Designing a nanobody against a fission yeast kinase

The target is the putative uridine kinase C227.14 from Schizosaccharomyces pombe.

Target sequence: MALQVDAPDVSSYDELYNRAVELLKHQQRVLIGLAGGPGSGKSTLCAILAKAWNERFGSEIVKIIPMDGFHYSLEELDRFDNPEKARALRGAEWTFDADLFYSLVRLMKKITDRELYAPSFDHAIGDPVVDDICVEPKNRILIFEGNYLLLNKPPWSDACKLYDIKAYLPVEHSVARARVAHRHLVSGLCATEEEAIERTDRNDMINLTFVEKNMVTPDIVLQQLRLKTVKTSSL

Starting nanobody, numbered sequentially along the chain: QWQLVESGGGLVQAGGSLRLSCTASGFTFSKYYMGWYRQTAGNEREWVAFITWGGKTTYADSVKGRFTISRDNAKNTVYLQMNSLKPEDTAVYYCAKIRYETGSFDYWGQGTPVTVSS

Predicted starting complex, target first:
Amino acid sequence: MALQVDAPDVSSYDELYNRAVELLKHQQRVLIGLAGGPGSGKSTLCAILAKAWNERFGSEIVKIIPMDGFHYSLEELDRFDNPEKARALRGAEWTFDADLFYSLVRLMKKITDRELYAPSFDHAIGDPVVDDICVEPKNRILIFEGNYLLLNKPPWSDACKLYDIKAYLPVEHSVARARVAHRHLVSGLCATEEEAIERTDRNDMINLTFVEKNMVTPDIVLQQLRLKTVKTSSL
Amino acid sequence: QWQLVESGGGLVQAGGSLRLSCTASGFTFSKYYMGWYRQTAGNEREWVAFITWGGKTTYADSVKGRFTISRDNAKNTVYLQMNSLKPEDTAVYYCAKIRYETGSFDYWGQGTPVTVSS
């Protein structure tokens, strides 16, 4: 049983950076698969890392490709056998176009000398945006981030064979639950705290447990961002 | 089963133009990157152009400004308009789907030969 660490320890972030830089000596592009369940803070961590690493290099060497862009569109979900269930459980593994994601990971590993594009997800529209992320040859480190990047189930597990580095950001369940419920309330997805908690337990926490029970072994386990709840830091 | 069939090749004088077509069947055309590759005898296939799901295009430096890739998702067809052709454009041209499965000849058709005479 792991204890929650309160003080920041950035040694795992430095390890990730050092491994990526070492690989850049031998290959044009380094792919990092960075997984974490709902509420882990993986998107925030990726943004912090990308900013810090790009500053160290003096160029946009890092590009982040969120798995969110690979959601099936709402139109696609409406063609499922049970569209109401598919929309209600959006965020579950089967509501993502995993085959398309894998094909893009293959493409970006293989083709490094021209512009390529990935979809993003627009939360205001509630749907993917085609060709919204441009990956250029100068983007030599690609961080794919999402819930299911290390899932031991094809085609996610096939993509794992293509990542140069597999990283995992664990999160304590009570922290994840609180973060996700708060996000549902603030975003307007849920009107009340009770509704947000129920949705979180019925959907997001099930997805978190699914990831934890079915993932391949990561190369690096990342330290969680600082956990201060009552007295907020200036962070 | 899915297939890709290239057509439109032939013999043309330098400075001339050709339009290649590639018709796809057996898969949802609009969700894939499509591309053109070319191959001369004894060499690896060389990338020529890509077109994304949303219609953005990218070209090899050797053809930029002369070649245009386009797609018609309703007809499951991708095109390569080749202008200002040079003898070094002589090759067999292959259409490709960017696969998410391990690939073989299923990514490529038989190709369509293009000969550019000086």

Nothing here is measured: the structures and all effects on binding are computed predictions.

Step 1. What does K31R+Y33L do in the nanobody's first binding loop, CDR1?

Prediction: It scores below the starting design, which remains the reference, the best design so far and the base for the next mutations. Arginine keeps the positive charge, while leucine gives up an aromatic ring and a hydroxyl. Neither design has a reliable position on the target, so contacts cannot explain the difference.

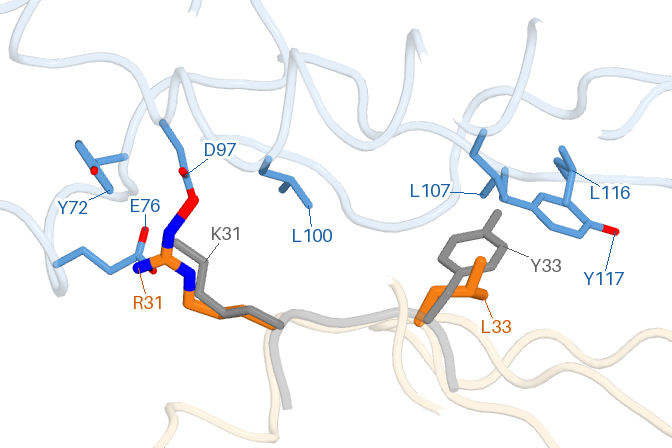
K31R+Y33L near target D97, L100, L107 and Y117, with old side chains gray, new ones orange and target residues blue. Here and below, any dashes link polar atoms that lie close in one sampled model; the text goes by what most predictions agree on, which may be fewer bonds.

Step 2. How about K31R+Y32N?

Prediction: This pair probably comes out behind, and the reference stays. Asparagine replaces another CDR1 ring with a small polar group, and the nanobody still has no well-defined placement.

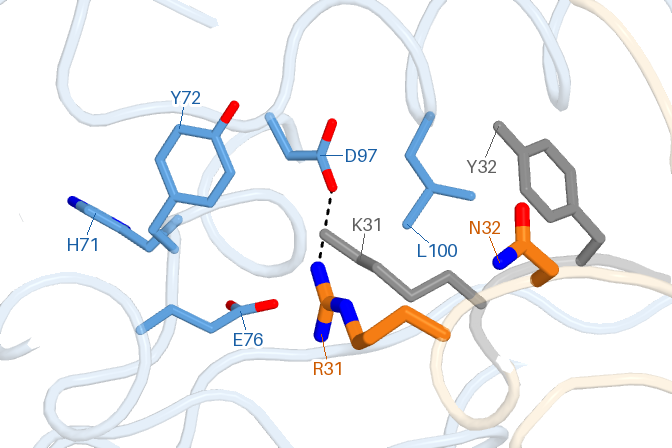
K31R+Y32N with target H71, Y72, D97 and L100.

Step 3. What happens with K31R+G35A?

Prediction: It scores about level with the reference and is not kept. Alanine adds just a methyl group at the end of CDR1, and how the proteins meet remains uncertain.

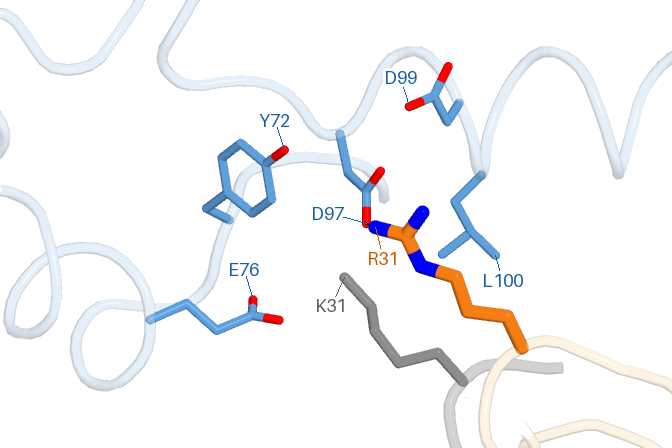
K31R with target Y72, E76, D97, D99 and L100.

Step 4. How does K31R+F50Y fare?

Prediction: It comes out ahead and becomes the reference. The nanobody now has a well-defined position. Its R31 forms a salt bridge, a pairing of opposite charges, with target D97 and rests against target L100. In CDR2, Y50 lies against target R114 and L116 and hydrogen-bonds to the backbone of target E115. Phenylalanine lacks the hydroxyl for that bond, so tyrosine may help anchor the complex, though neither mutation is tested alone.

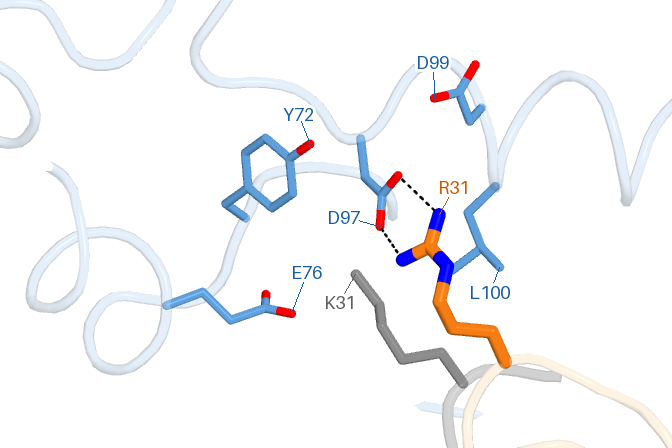
K31R beside target D97, D99 and L100.

Step 5. What is the effect of S30R+Y50F?

Prediction: The predicted affinity is lower, and the reference holds. The nanobody's S30 has no consistent partner to lose, but Y50F removes the hydroxyl that can bond to the backbone of target E115. That loss may contribute, although the variant cannot be placed well enough to read its contacts.

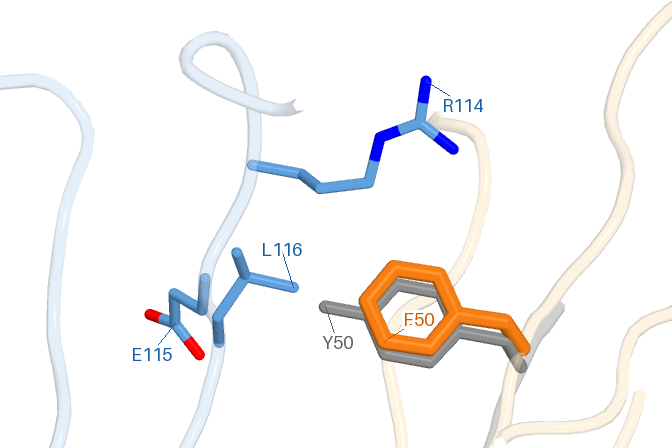
Y50F with target R114, E115 and L116.

Step 6. What about Y50F+G103L?

Prediction: It scores far below the reference and is dropped. The hydroxyl goes again, and in CDR3 a leucine replaces a glycine that only grazes target L107, K110 and I111. The added bulk could crowd that spot or restrict the loop, but there is no dependable arrangement to confirm either idea.

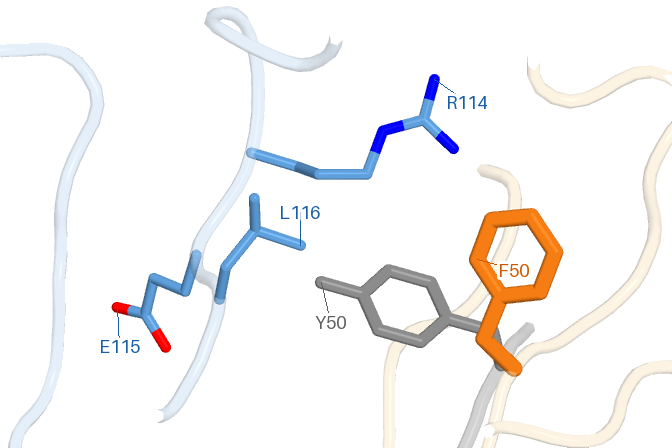
Y50F beside the target stretch from R114 to L116.

Step 7. Where does Y50F+R99P land?

Prediction: The calculation favors it, making it the new reference. In CDR3, R99 has no lasting contact, whereas P99 sits against R106 and L107 on a target helix. The nanobody's F50 loses the hydrogen bond but keeps target R114 and L116 and adds I111, a nonpolar neighbor suited to a bare ring.

Elsewhere, the nanobody's W53 gains target P119, while its G55, I98 and Y100 give up interactions with target D131, L107 and S103, respectively. Proline may stiffen CDR3 and remove a positive charge near target R106, which could make the hydroxyl at position 50 dispensable.

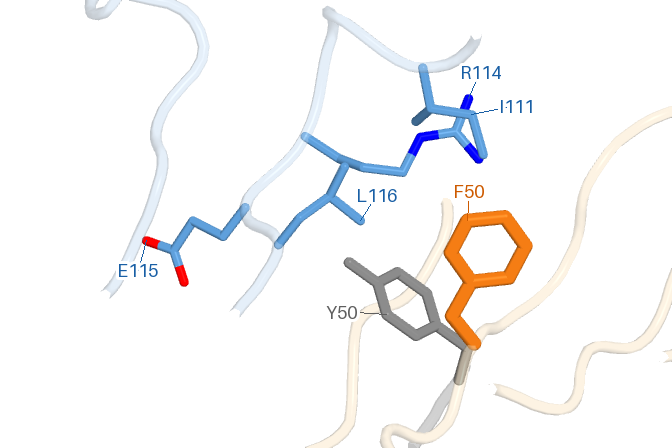
Y50F with target I111, R114, E115 and L116.

Step 8. What comes of I98F+P99R?

Prediction: The variant is predicted to bind much more weakly and is discarded. The nanobody's I98, which just brushes target S103 and L107, becomes a larger ring, and the proline lying against target R106 and L107 is removed. The placement turns uncertain, and either mutation could be responsible.

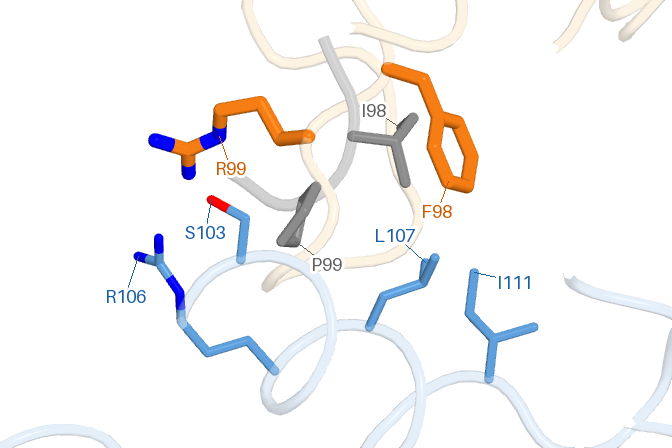
I98F+P99R with target S103, R106, L107 and I111.

Step 9. How does P99R+G103Y compare?

Prediction: It falls far behind, leaving the reference unchanged. The nanobody's G103 makes no regular contact in this reference, so tyrosine adds bulk with no evident partner, while the proline is again lost. No clear binding position emerges.

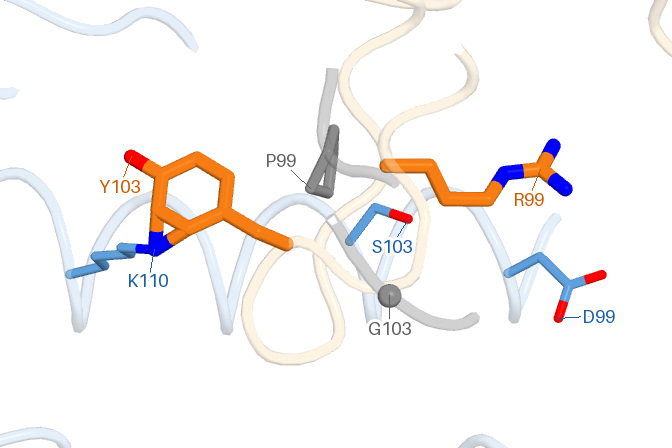
P99R+G103Y with target D99, S103 and K110, the old nanobody superimposed on the new one's position.

Step 10. What does K56R+P99R do?

Prediction: It is strongly disfavored by the calculation and is not kept. In CDR2, K56 lies along target Y117 and D131. Arginine preserves its charge and long reach, yet the complex loses its definition. With so conservative a companion, P99R is the likelier cause.

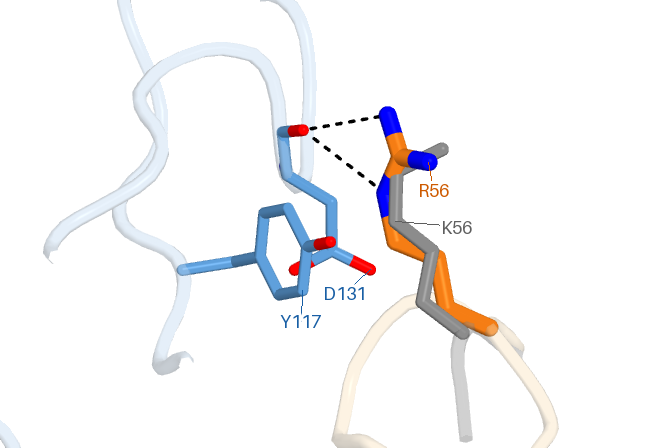
K56R with target Y117 and D131.

Step 11. And K97T+P99R?

Prediction: The predicted affinity is far lower, so the reference stands. The nanobody's K97 has no persistent target contact, and the variant has no reliable placement. Every design so far that combines F50 with R99 shares that uncertainty, suggesting that this combination suits the site poorly.

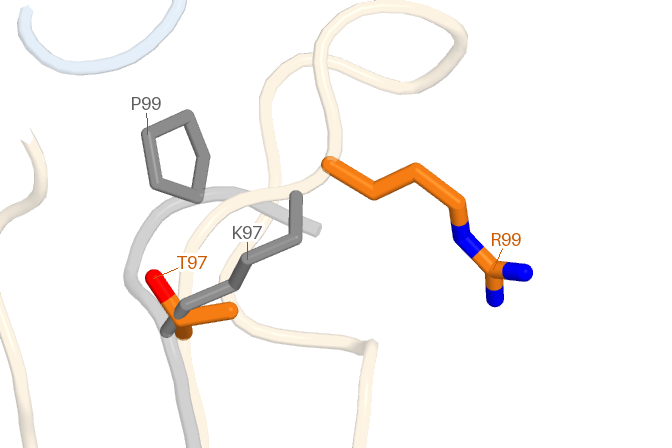
K97T+P99R, with the old nanobody superimposed on the new one's position and no target residue near enough to draw.

Step 12. What happens with S30R+W53F+Y100E, one mutation in each loop?

Prediction: This design is predicted to bind more tightly and takes over as the reference. Where S30 has no partner, R30 forms a salt bridge with target D97. The nanobody's Y100 only skims target R106 and K110, whereas E100 pairs with K110. Both new charges complement the surface they face.

The smaller F53 keeps target L100 and L104 but lets go of P119. The nanobody's R31 adds contact with target D99 and a backbone hydrogen bond to target S103, its Y32 bonds to target R106, and its T58 leaves target R114. The three mutations share the credit.

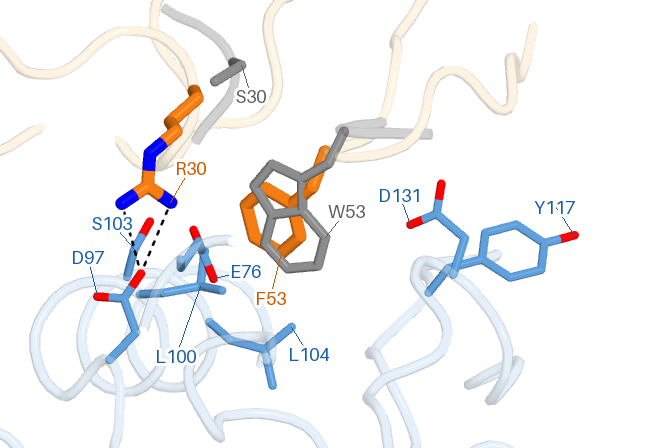
S30R+W53F with target D97, L100, S103 and L104.

Step 13. What does F53W do alone?

Prediction: It scores below the reference, so phenylalanine stays. Tryptophan keeps target L100 and reaches P119 and V130, but loses L104. In CDR1, R30 and R31 lose their salt bridges to target D97 and D99, respectively. R31 gains one with target E76, while R30 ends up near the like-charged target R79. The larger ring seems to shift the nanobody away from its better charge pairings.

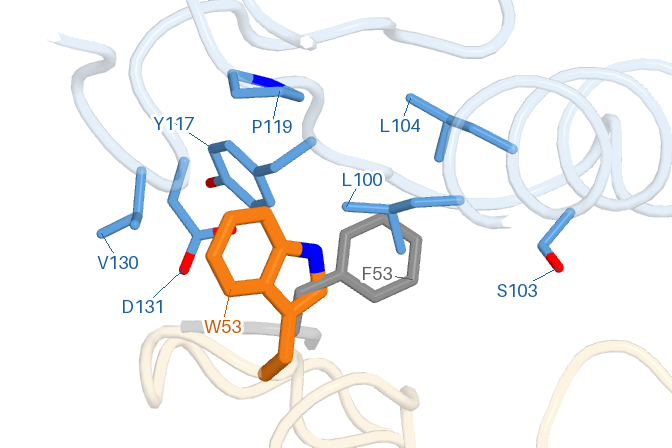
F53W with target L100, L104, P119 and V130.

Step 14. How does E101P+T102S fare in CDR3?

Prediction: It comes out behind and is set aside. The nanobody's E101 forms a salt bridge with target R106, which P101 hardly reaches, and neither threonine nor serine at 102 holds a contact. Its I98 and P99 gain contacts on the target helix, but these apparently do not offset losing that bridge and the CDR1 bridges from R30 and R31 to target D97 and D99.

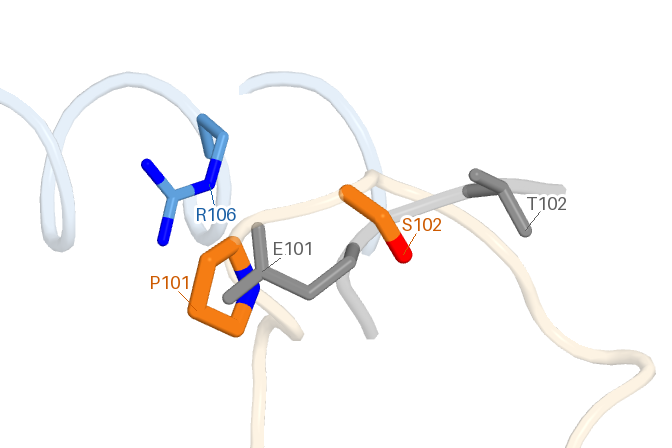
E101P+T102S with target R106.

Step 15. What about E101P by itself?

Prediction: The calculation disfavors it, and E101 is retained. A backbone hydrogen bond to target R106 replaces the salt bridge. The same CDR1 bridges disappear, and the nanobody's R30 approaches target R79. This mutation alone is enough to lower predicted affinity, perhaps through the lost charge, a reshaped loop or both.

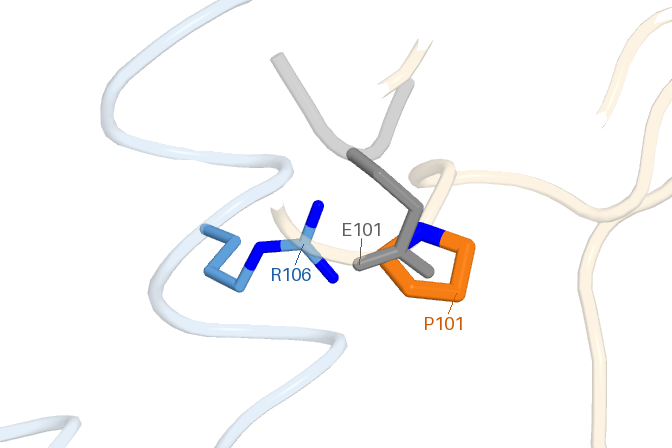
E101P with target R106.

Step 16. What is the effect of T58I+T102S+F105Y?

Prediction: It scores far above the reference and replaces it. In CDR2, T58 makes only glancing contact with target E115, while I58 lies against target E115, L116 and Y117. A larger, nonpolar side chain plausibly covers this strand better.

In CDR3, S102 now brushes target K110, and position 105 has no regular contact with either ring. A backbone hydrogen bond to target D131 passes from the nanobody's G54 to K56, and its Y32 loses the bond to target R106. The contacts point toward T58I, but its share is not isolated.

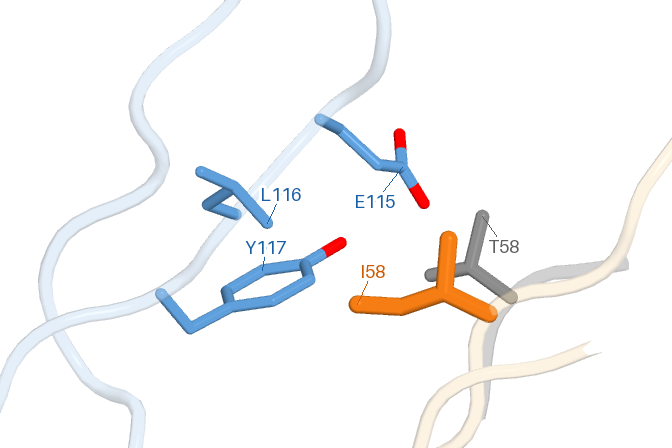
T58I with target E115, L116 and Y117.

Step 17. Where does F50Y+K56F+P99Y land?

Prediction: It is predicted to bind far more weakly, and the reference stays. All three positions are engaged beforehand: F50 with target I111, R114 and L116, K56 with target Y117 and D131, and P99 with target R106 and L107. Afterward, the placement is unreliable. Since Y50 is accommodated in step 4, losing the lysine's charge or replacing the compact proline may matter more.

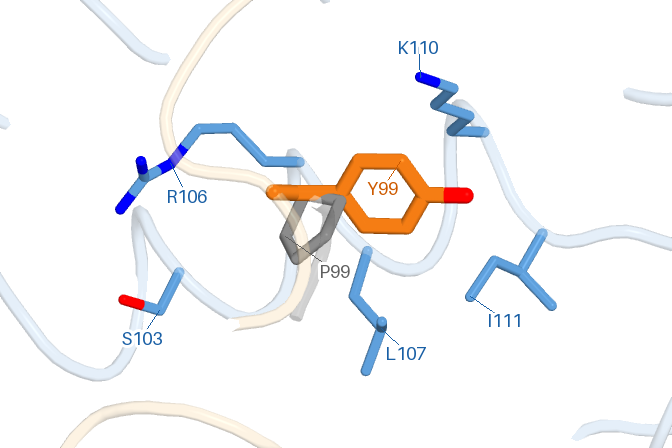
P99Y with target S103, R106, L107, K110 and I111.

The best design overall comes from step 16. It carries S30R+K31R+W53F+T58I+R99P+Y100E+T102S+F105Y, and its predicted affinity is far higher than that of the starting nanobody.

Final sequence: QWQLVESGGGLVQAGGSLRLSCTASGFTFRRYYMGWYRQTAGNEREWVAFITFGGKTIYADSVKGRFTISRDNAKNTVYLQMNSLKPEDTAVYYCAKIPEESGSYDYWGQGTPVTVSS

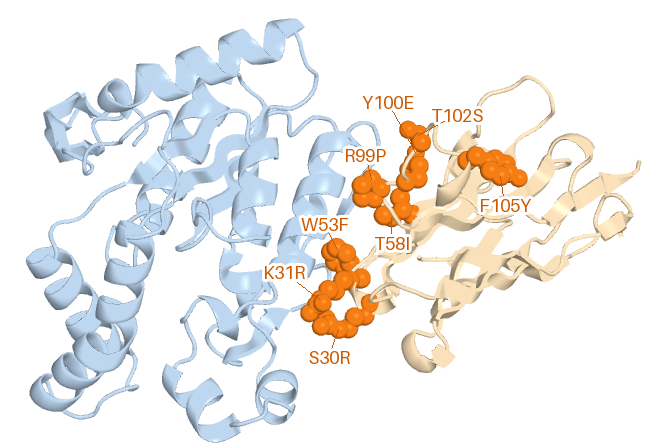
The whole final complex, with the target pale blue, the nanobody pale orange and side chains that differ from the start as orange spheres.

For this target, the predictions favor a nonpolar center flanked by matching charges. At the center, they favor a binder with phenylalanine at 53 against target L100, S103 and L104, compact proline at 99 against target R106 and L107, and F50 and I58 covering target I111 and R114 to Y117. Unchanged binder residues complete the surface: Y33 meets target L107 and L116 and bonds to the backbone of Y117, W47 meets target R114, and T52 and K56 hold target Y117 and D131.

On one flank, the favored binder presents arginines at 30 and 31 to the target's acidic D97 and D99. On the other, it carries glutamates at 100 and 101 near the target's basic K110 and R106. That side is less certain: both glutamates form salt bridges in the step 12 design, but the final model shows only a backbone hydrogen bond from E100 to target K110, and leaves the binder's K97 near the like-charged target R106.

The clearest things to avoid in the binder are tryptophan at 53 and proline at 101, each disfavored as a single mutation. The predictions also go against pairing F50 with R99, and against bulky replacements at 98, 99 and 103, although those always arrive alongside other mutations.